A leucine on a helix of the target, a DUF86 domain-containing protein from Bacteroidota, offered its hydrophobic side chain to a 67-residue minibinder.

Target sequence: MSKSHIVYLQHILQECCYVTSVVTDSLPMYQFLSDETLKRAVTRSLEIIGEATKKIPADVKYEWNDISWKQMAGMRDKLIHDYMGVNYLIVWDVAKNIIPVLIPQIEAIIDKEKENRINR

Starting binder sequence: MSKQDRKTKRALSKFYKALAKVPESGGPATRRQKRRIRKLAKRAAKLLRKGGDDKRAEMVLQAAREV

In silico complex, binder last:
């Protein structure tokens, strides 16, 4: 039995938690946009999430179709391959509005996949 | 990269540079800083709208209002 997809889910969760720890409810958008280090760090976490998502097996993605897996996997293209370089406005939008919703969803998947390992 | 895209990138870069100077002062943005940031935001937003990106244009304007 492969354990690698649980590891990728755990990496996704770790990066999501980092993003919410630095892009807090009290952080105004202009402060994010003005912080060169923070912008780059959050962008990197979103890239890692996108790459790890590509490693998640199709049967897991099918079972959890509430999640927009295609948009997550394509995140690097959306954020980094914009004609004008990194689009930090989109980085902010994803970090503020998408990532917090993903956290409980990823936790549920990890819990279910761990139960599957125990019951086998 | 098109001439329009290059103008938009340069306008956004100037806007981000002006924003980055506010934390360096350690206090609230000065009246002069706010005026410059809002001017740069309007320029960047106009170019973003011309390129069809109304959402990013509104975000830039919102960020300037928050300062």
């Amino acid at each position: 039995m492969s354990k690698s997809h649980i590891v990728y889910l755990q990496h996704i969760l770790q990066e999501c938690c980092y993003v919410t720890s630095v892009v807090t409810d009290s952080l105004p958008m202009y402060q994010f946009l003005s912080d060169e280090t923070l912008k780059r760090a959050v962008t990197r976490s979103l890239e890692i999430i996108g790459e790890a998502t590509k490693k998640i097996p199709a049967d897991v993605k099918y079972e959890w179709n509430d999640i927009s897996w295609k948009q997550m996997a394509g995140m690097r293209d959306k954020l980094i391959h914009d004609y004008m370089g990194v689009n930090y406005l989109i980085v902010w939008d994803v970090a503020k509005n998408i990532i917090p919703v993903l956290i409980p969803q990823i936790e549920a998947i990890i819990d279910k996949e761990k139960e599957n390992r125990i019951n086998r | 990269m098109s001439k329009q895209d290059r103008k938009t990138k340069r306008a956004l870069s100037k806007f981000y540079k002006a924003l980055a100077k506010v934390p360096e002062s350690g206090g609230p943005a000065t009246r002069r800083q706010k005026r410059r940031i809002r001017k740069l935001a309007k320029r960047a937003a106009k170019l973003l709208r011309k390129g069809g990106d109304d959402k990013r244009a509104e975000m830039v304007l919102q960020a300037a209002r928050e300062v």

That leucine, Leu89, lay against the binder's third helix, which also reached the target's Met29, Tyr30 and Asp93. The binder's first helix touched the target's Tyr83, Met84, Leu33 and Ser34. Every structure and outcome described here was computed rather than measured. Each trial altered the best binder so far, called the template.

The first trial put arginine in place of Lys39, a residue of the binder's second helix with no steady target contact. Affinity was expected to stay much the same, and the change was not kept. Arginine found no steady partner either.

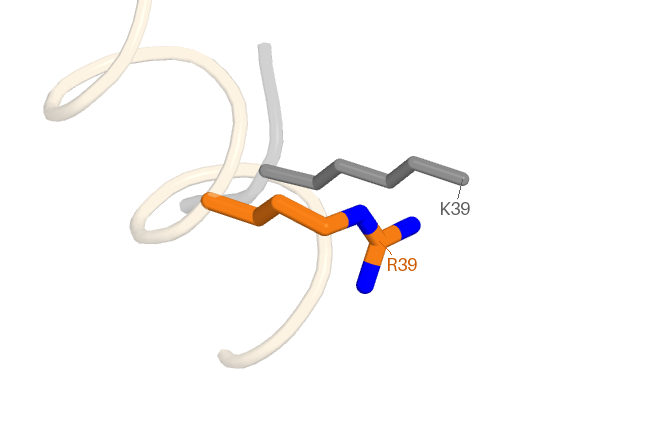
Arginine in place of Lys39, with the old side chain gray and the new one orange; target residues, blue in other close-ups, were too distant to draw. The close-ups each come from a single predicted structure, whose polar contacts are dashed; the discussion ignores those that don't recur across predictions.

Next came lysine in place of Arg56, which rested on the target's Asn87, Leu89 and Ile90 from the third helix. Predicted affinity hardly moved, and the template stood. Lysine still touched Leu89 and Ile90, suggesting that either long, positive side chain could serve.

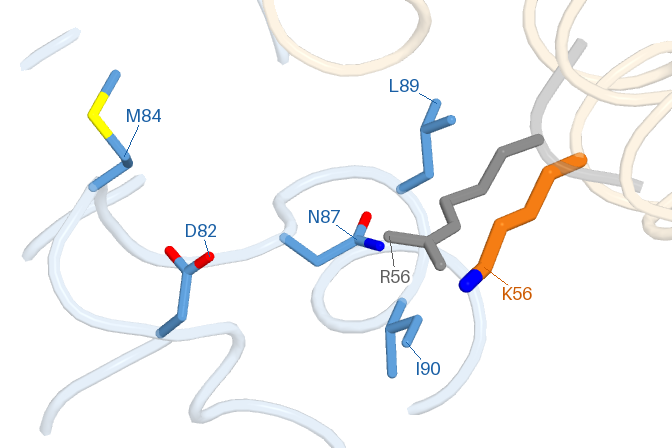
Lysine in place of Arg56, near the target's Asn87, Leu89 and Ile90.

The third trial set lysine in place of Ala63, a third-helix residue against the target's Met29 and Tyr30. This was expected to reduce affinity and was dropped. The binder could no longer be placed reliably, perhaps because a long, charged chain did not fit where a methyl group had been.

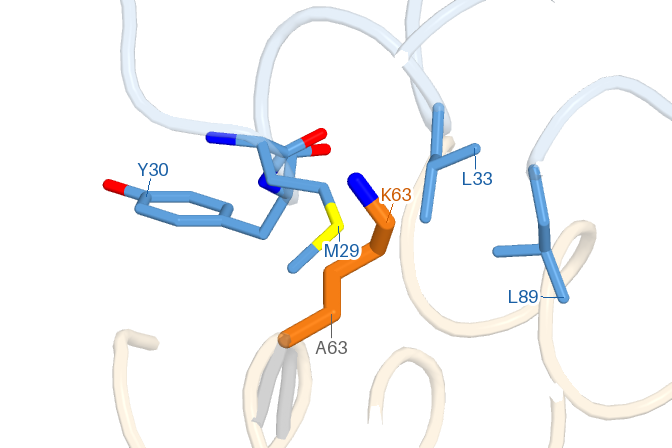
Lysine in place of Ala63, overlaid on the template's pose beside the target's Met29, Tyr30, Leu33 and Leu89.

On the first helix, arginine was tried in place of Lys9, which touched the target's Met84. No appreciable difference in affinity was expected, so lysine stayed. Arginine preserved both the charge and the contact.

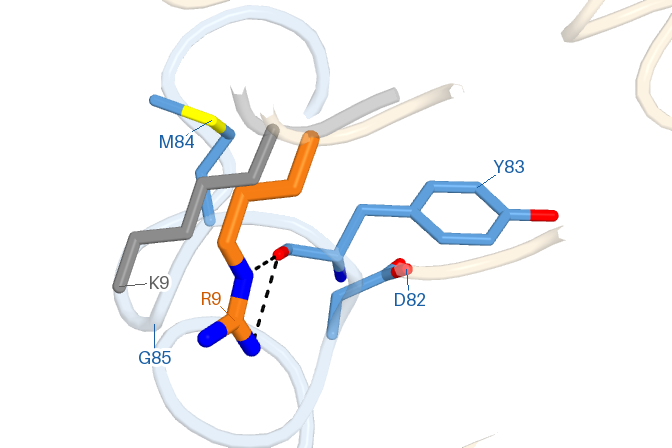
Arginine in place of Lys9, near the target's Tyr83 and Met84.

The fifth trial put glutamine in place of Glu66, which lay against the target's Met29 and Tyr30 at the end of the third helix and hydrogen-bonded to their backbone. The change was expected to enhance affinity greatly, and this design became the template. Glutamine kept the hydrogen bonds and the packing against Tyr30. Elsewhere, the binder's Asp5 bonded to the target's Tyr83 and touched Met84, its Leu12 reached the target's Gly85, and its Arg56 left Asn87. The benefit may have come from this better seating of the first helix.

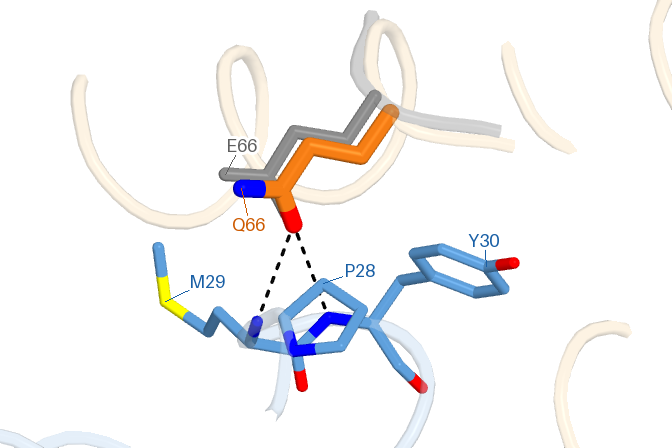
Glutamine in place of Glu66, beside the target's Pro28, Met29 and Tyr30.

Leucine was then tried in place of Met59, which spanned the target's Met29 and Leu89 from the third helix. A large reduction in affinity was expected, and methionine stayed. Leucine added a contact with the target's Asp93, but the binder shifted, trading the recent contacts of its Asp5 and Leu12 for other packing. The branched side chain may have suited the previous orientation less well than flexible methionine.

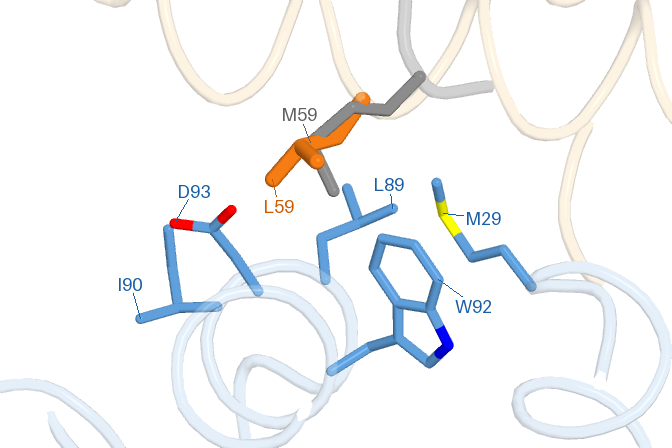
Leucine in place of Met59, among the target's Met29, Leu89 and Asp93.

The seventh trial set phenylalanine in place of Leu12, on the first helix against the target's Gly85. It was expected to reduce affinity and was set aside. The ring also reached the target's Val86 and Leu89, and the binder's Tyr16 met Leu33, so the contacts did not explain the loss.

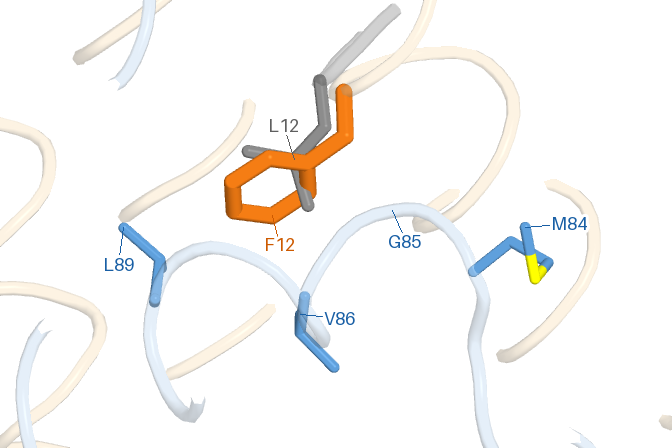
Phenylalanine in place of Leu12, near the target's Gly85, Val86 and Leu89.

The eighth trial combined threonine in place of Arg56, then touching the target's Val86 and Leu89, with leucine in place of Met59, against Met29 and Leu89. Together they were expected to enhance affinity, and both entered the template. Threonine hydrogen-bonded to the target's Asn87 and touched Leu89, while leucine covered Met29, Leu89, Ile90 and Asp93. The binder shifted, losing its Asp5 hydrogen bond but bringing its Met1 and Thr8 onto the target's Tyr83. Since leucine alone had fared badly, the shorter, polar neighbor probably helped accommodate it, although threonine was never tested alone.

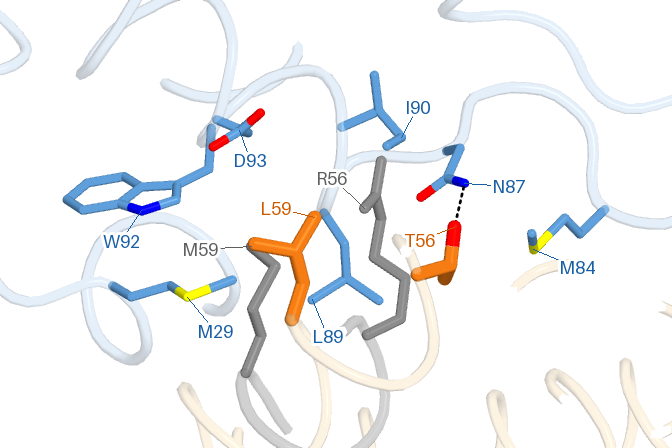
Threonine in place of Arg56 and leucine in place of Met59, with the target's Met29, Asn87, Leu89, Ile90 and Asp93.

Alanine followed in place of Leu59, which touched the target's Met29, Leu89, Ile90 and Asp93. This was expected to reduce affinity sharply, and leucine was retained. No dependable binding orientation emerged, plausibly because a methyl group could not cover the hydrophobic patch.

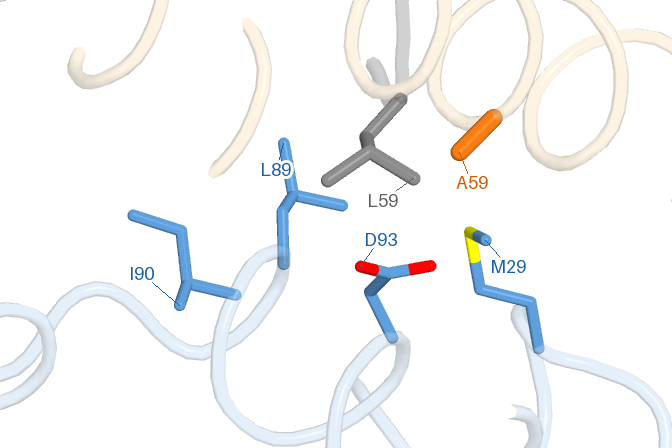
Alanine in place of Leu59, with the target's Met29, Leu89, Ile90 and Asp93.

The tenth trial put methionine in place of Ala63, which sat against the target's Met29. Expected affinity was greatly reduced, leaving the template as it was. Methionine extended to the target's Leu33 and Leu89, but the binder's Leu19, Val60 and Val67 lost contact with Leu33, Leu89 and Tyr30, respectively. The larger side chain seemed to displace its neighbors.

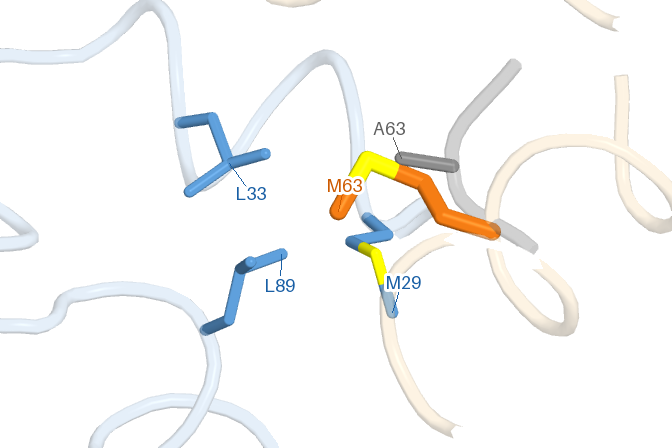
Methionine in place of Ala63, among the target's Met29, Leu33 and Leu89.

Phenylalanine in place of Leu59, on the patch around the target's Leu89, was next paired with proline in place of Val60, which also touched Leu89. The pair was expected to reduce affinity severely and was discarded. The ring reached the target's Trp92 instead of Ile90, and proline still touched Leu89, but the binder moved and its Thr56 lost the bond to Asn87. The ring's bulk, proline's tendency to distort helices, or both could have been responsible.

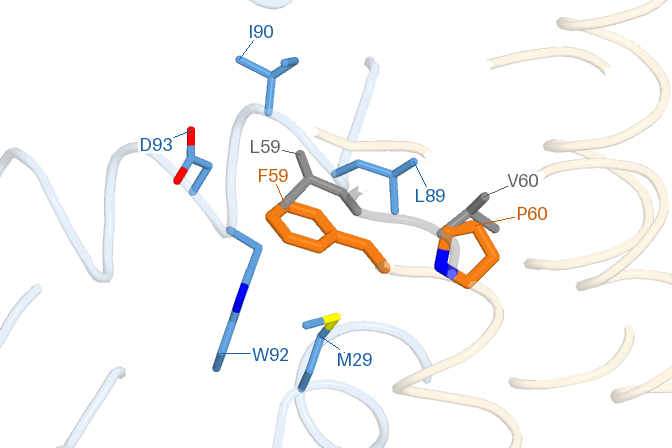
Phenylalanine in place of Leu59 and proline in place of Val60, near the target's Leu89, Ile90 and Trp92.

The twelfth trial put glutamate in place of Gln66, which touched the target's Met29 and hydrogen-bonded to its backbone. This reversal was expected to enhance affinity and was carried forward. Glutamate kept only the hydrogen bond, so the contacts offered no clear explanation. A negative charge can suit backbone amides at the start of a helix, where Met29 lay, but glutamine's earlier advantage suggested that any preference depended on the binder's orientation.

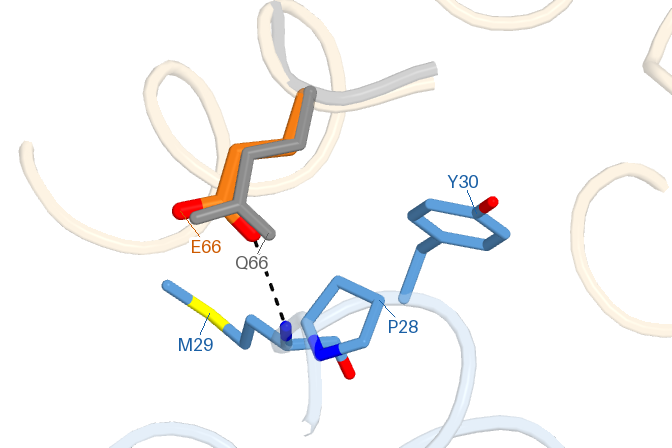
Glutamate in place of Gln66, beside the target's Pro28, Met29 and Tyr30.

On this template, alanine was tried in place of Leu59, now against the target's Leu89, Ile90 and Asp93. Once more the change was expected to reduce affinity greatly and was rejected. The binder's position became uncertain, consistent with a need for hydrophobic bulk here.

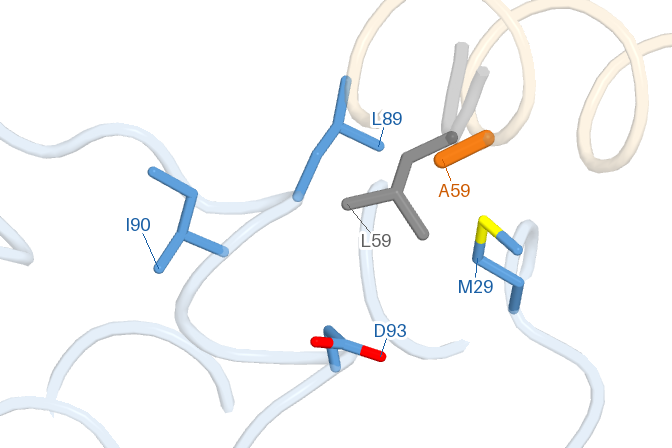
Alanine in place of Leu59, near the target's Leu89, Ile90 and Asp93.

The fourteenth trial set tyrosine in place of Lys55, which formed a salt bridge from the third helix to the target's Asp93. Reduced affinity was expected, so lysine remained. Tyrosine lay against Ile90 and Asp93 and hydrogen-bonded to the latter, but this apparently did not compensate for the lost charge pair.

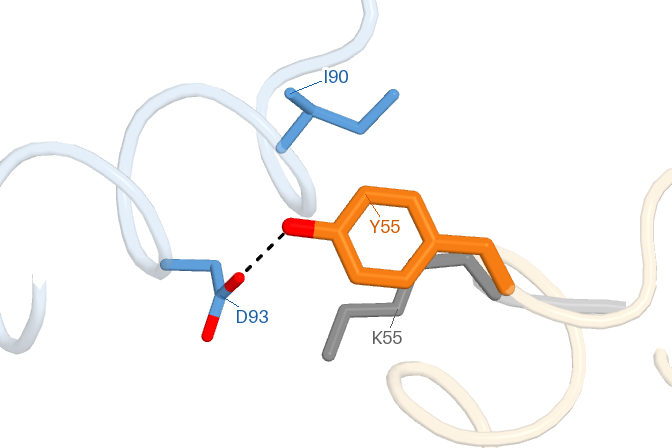
Tyrosine in place of Lys55, beside the target's Ile90 and Asp93.

Glycine then went in place of Ala20, a first-helix residue that only grazed the target's Ser34. Predicted affinity was essentially unchanged, and alanine stayed. Glycine was just as peripheral, which probably explained the indifference, though the binder's Thr56 gained a contact with Leu89.

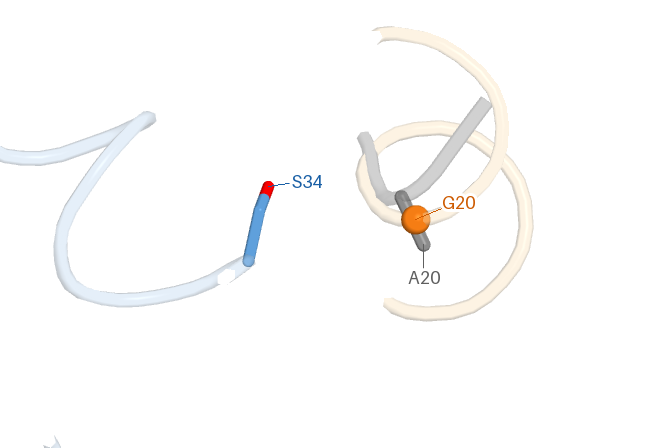
Glycine in place of Ala20, near the target's Ser34.

The sixteenth trial put lysine in place of Leu59, the partner of the target's Leu89, Ile90 and Asp93. It was expected to reduce affinity steeply and was not adopted. No reliable arrangement of the complex was found. Despite the nearby aspartate, placing a charge against two hydrophobic side chains was probably too costly.

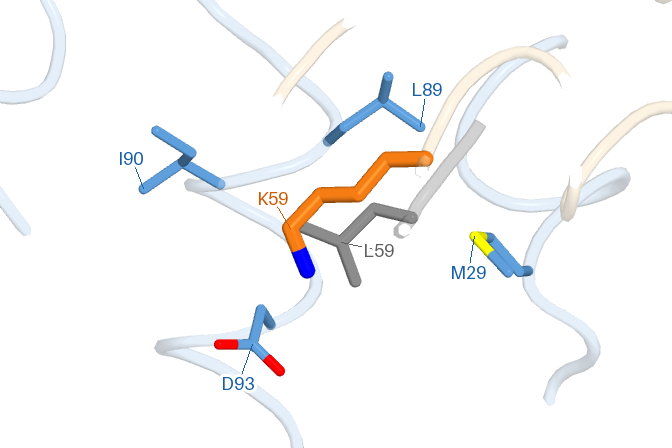
Lysine in place of Leu59, among the target's Leu89, Ile90 and Asp93.

Methionine came next in place of Leu12, which now rested on the target's Met84. Affinity was expected to be similar, and the template was unaltered. The contact persisted, suggesting that either aliphatic side chain fitted.

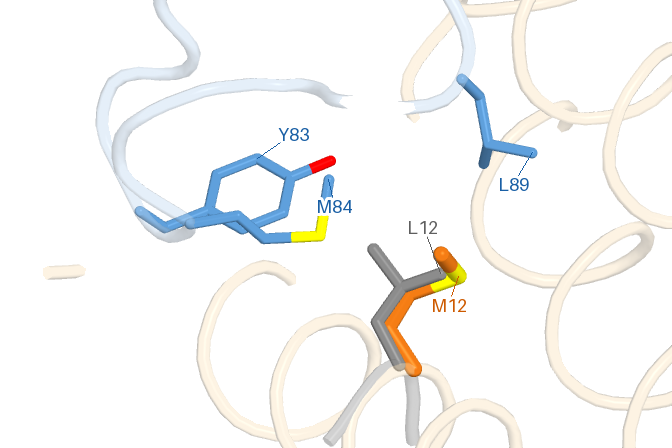
Methionine in place of Leu12, near the target's Tyr83, Met84 and Leu89.

The eighteenth trial joined tyrosine in place of Lys9, then against the target's Tyr83, with alanine in place of Leu59, against Leu89, Ile90 and Asp93. The combination was expected to reduce affinity greatly, and neither change was kept. The binder could not be positioned with confidence. Alanine alone had done the same, so the effect of tyrosine remained unknown.

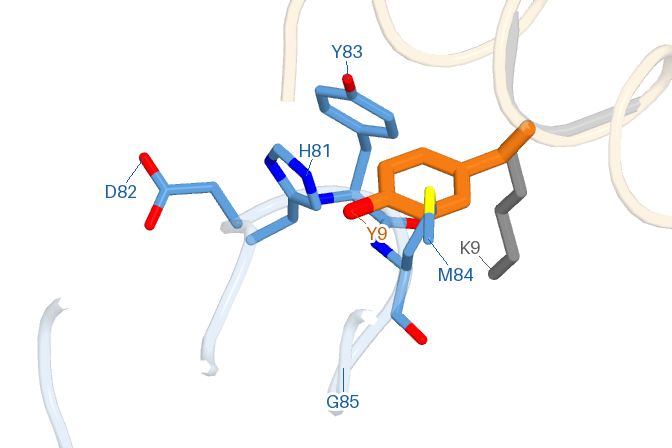
Tyrosine in place of Lys9, overlaid on the template's pose near the target's Asp82, Tyr83 and Met84.

The nineteenth trial put glycine in place of Ala63, which touched the target's Met29. This was expected to reduce affinity, and alanine was kept. Glycine scarcely reached Met29, although the binder's Tyr16 gained a contact with Leu89. Removing the methyl group probably cost both packing and helix stability.

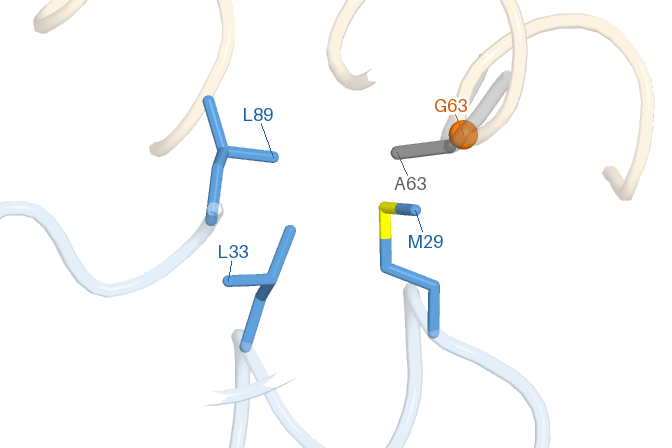
Glycine in place of Ala63, with the target's Met29, Leu33 and Leu89.

The best design overall came from the twelfth trial. It differed from the start only by threonine in place of Arg56 and leucine in place of Met59, a pair expected to enhance affinity greatly, and its interface was predicted with confidence.

Final binder sequence: MSKQDRKTKRALSKFYKALAKVPESGGPATRRQKRRIRKLAKRAAKLLRKGGDDKTAELVLQAAREV

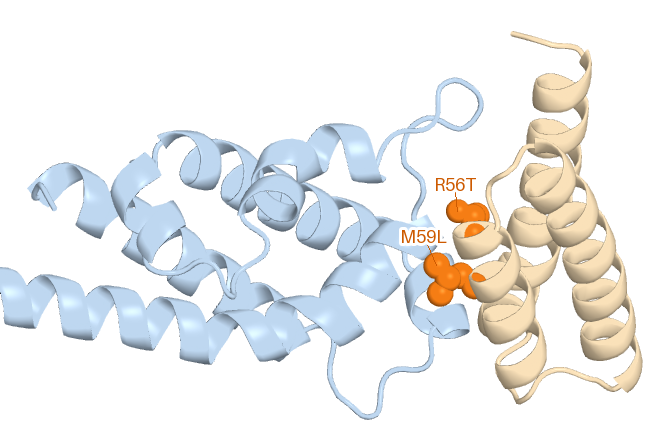
The final complex, with the target pale blue, the binder pale orange and the side chains that differ from the start as orange spheres.

The predictions favored an interface carried by the binder's third helix. Its Leu59 covered the target's Leu89 and Ile90, but was favored only alongside Thr56, which hydrogen-bonded to the target's Asn87. Position 55 preferred a positive side chain facing the target's Asp93, and position 63 needed alanine's small methyl group against Met29. Position 66 supplied a hydrogen bond to the backbone of Met29, with glutamate preferred in the final orientation. The first helix added packing against the target's Tyr83, Met84, Tyr30 and Leu33, and tolerated conservative changes.

The predictions argued against alanine or lysine at binder position 59, phenylalanine there combined with proline at 60, long side chains or glycine at 63, and the aromatic rings tried at 12 and 55. Several of these changes touched more of the target, yet lowered predicted affinity.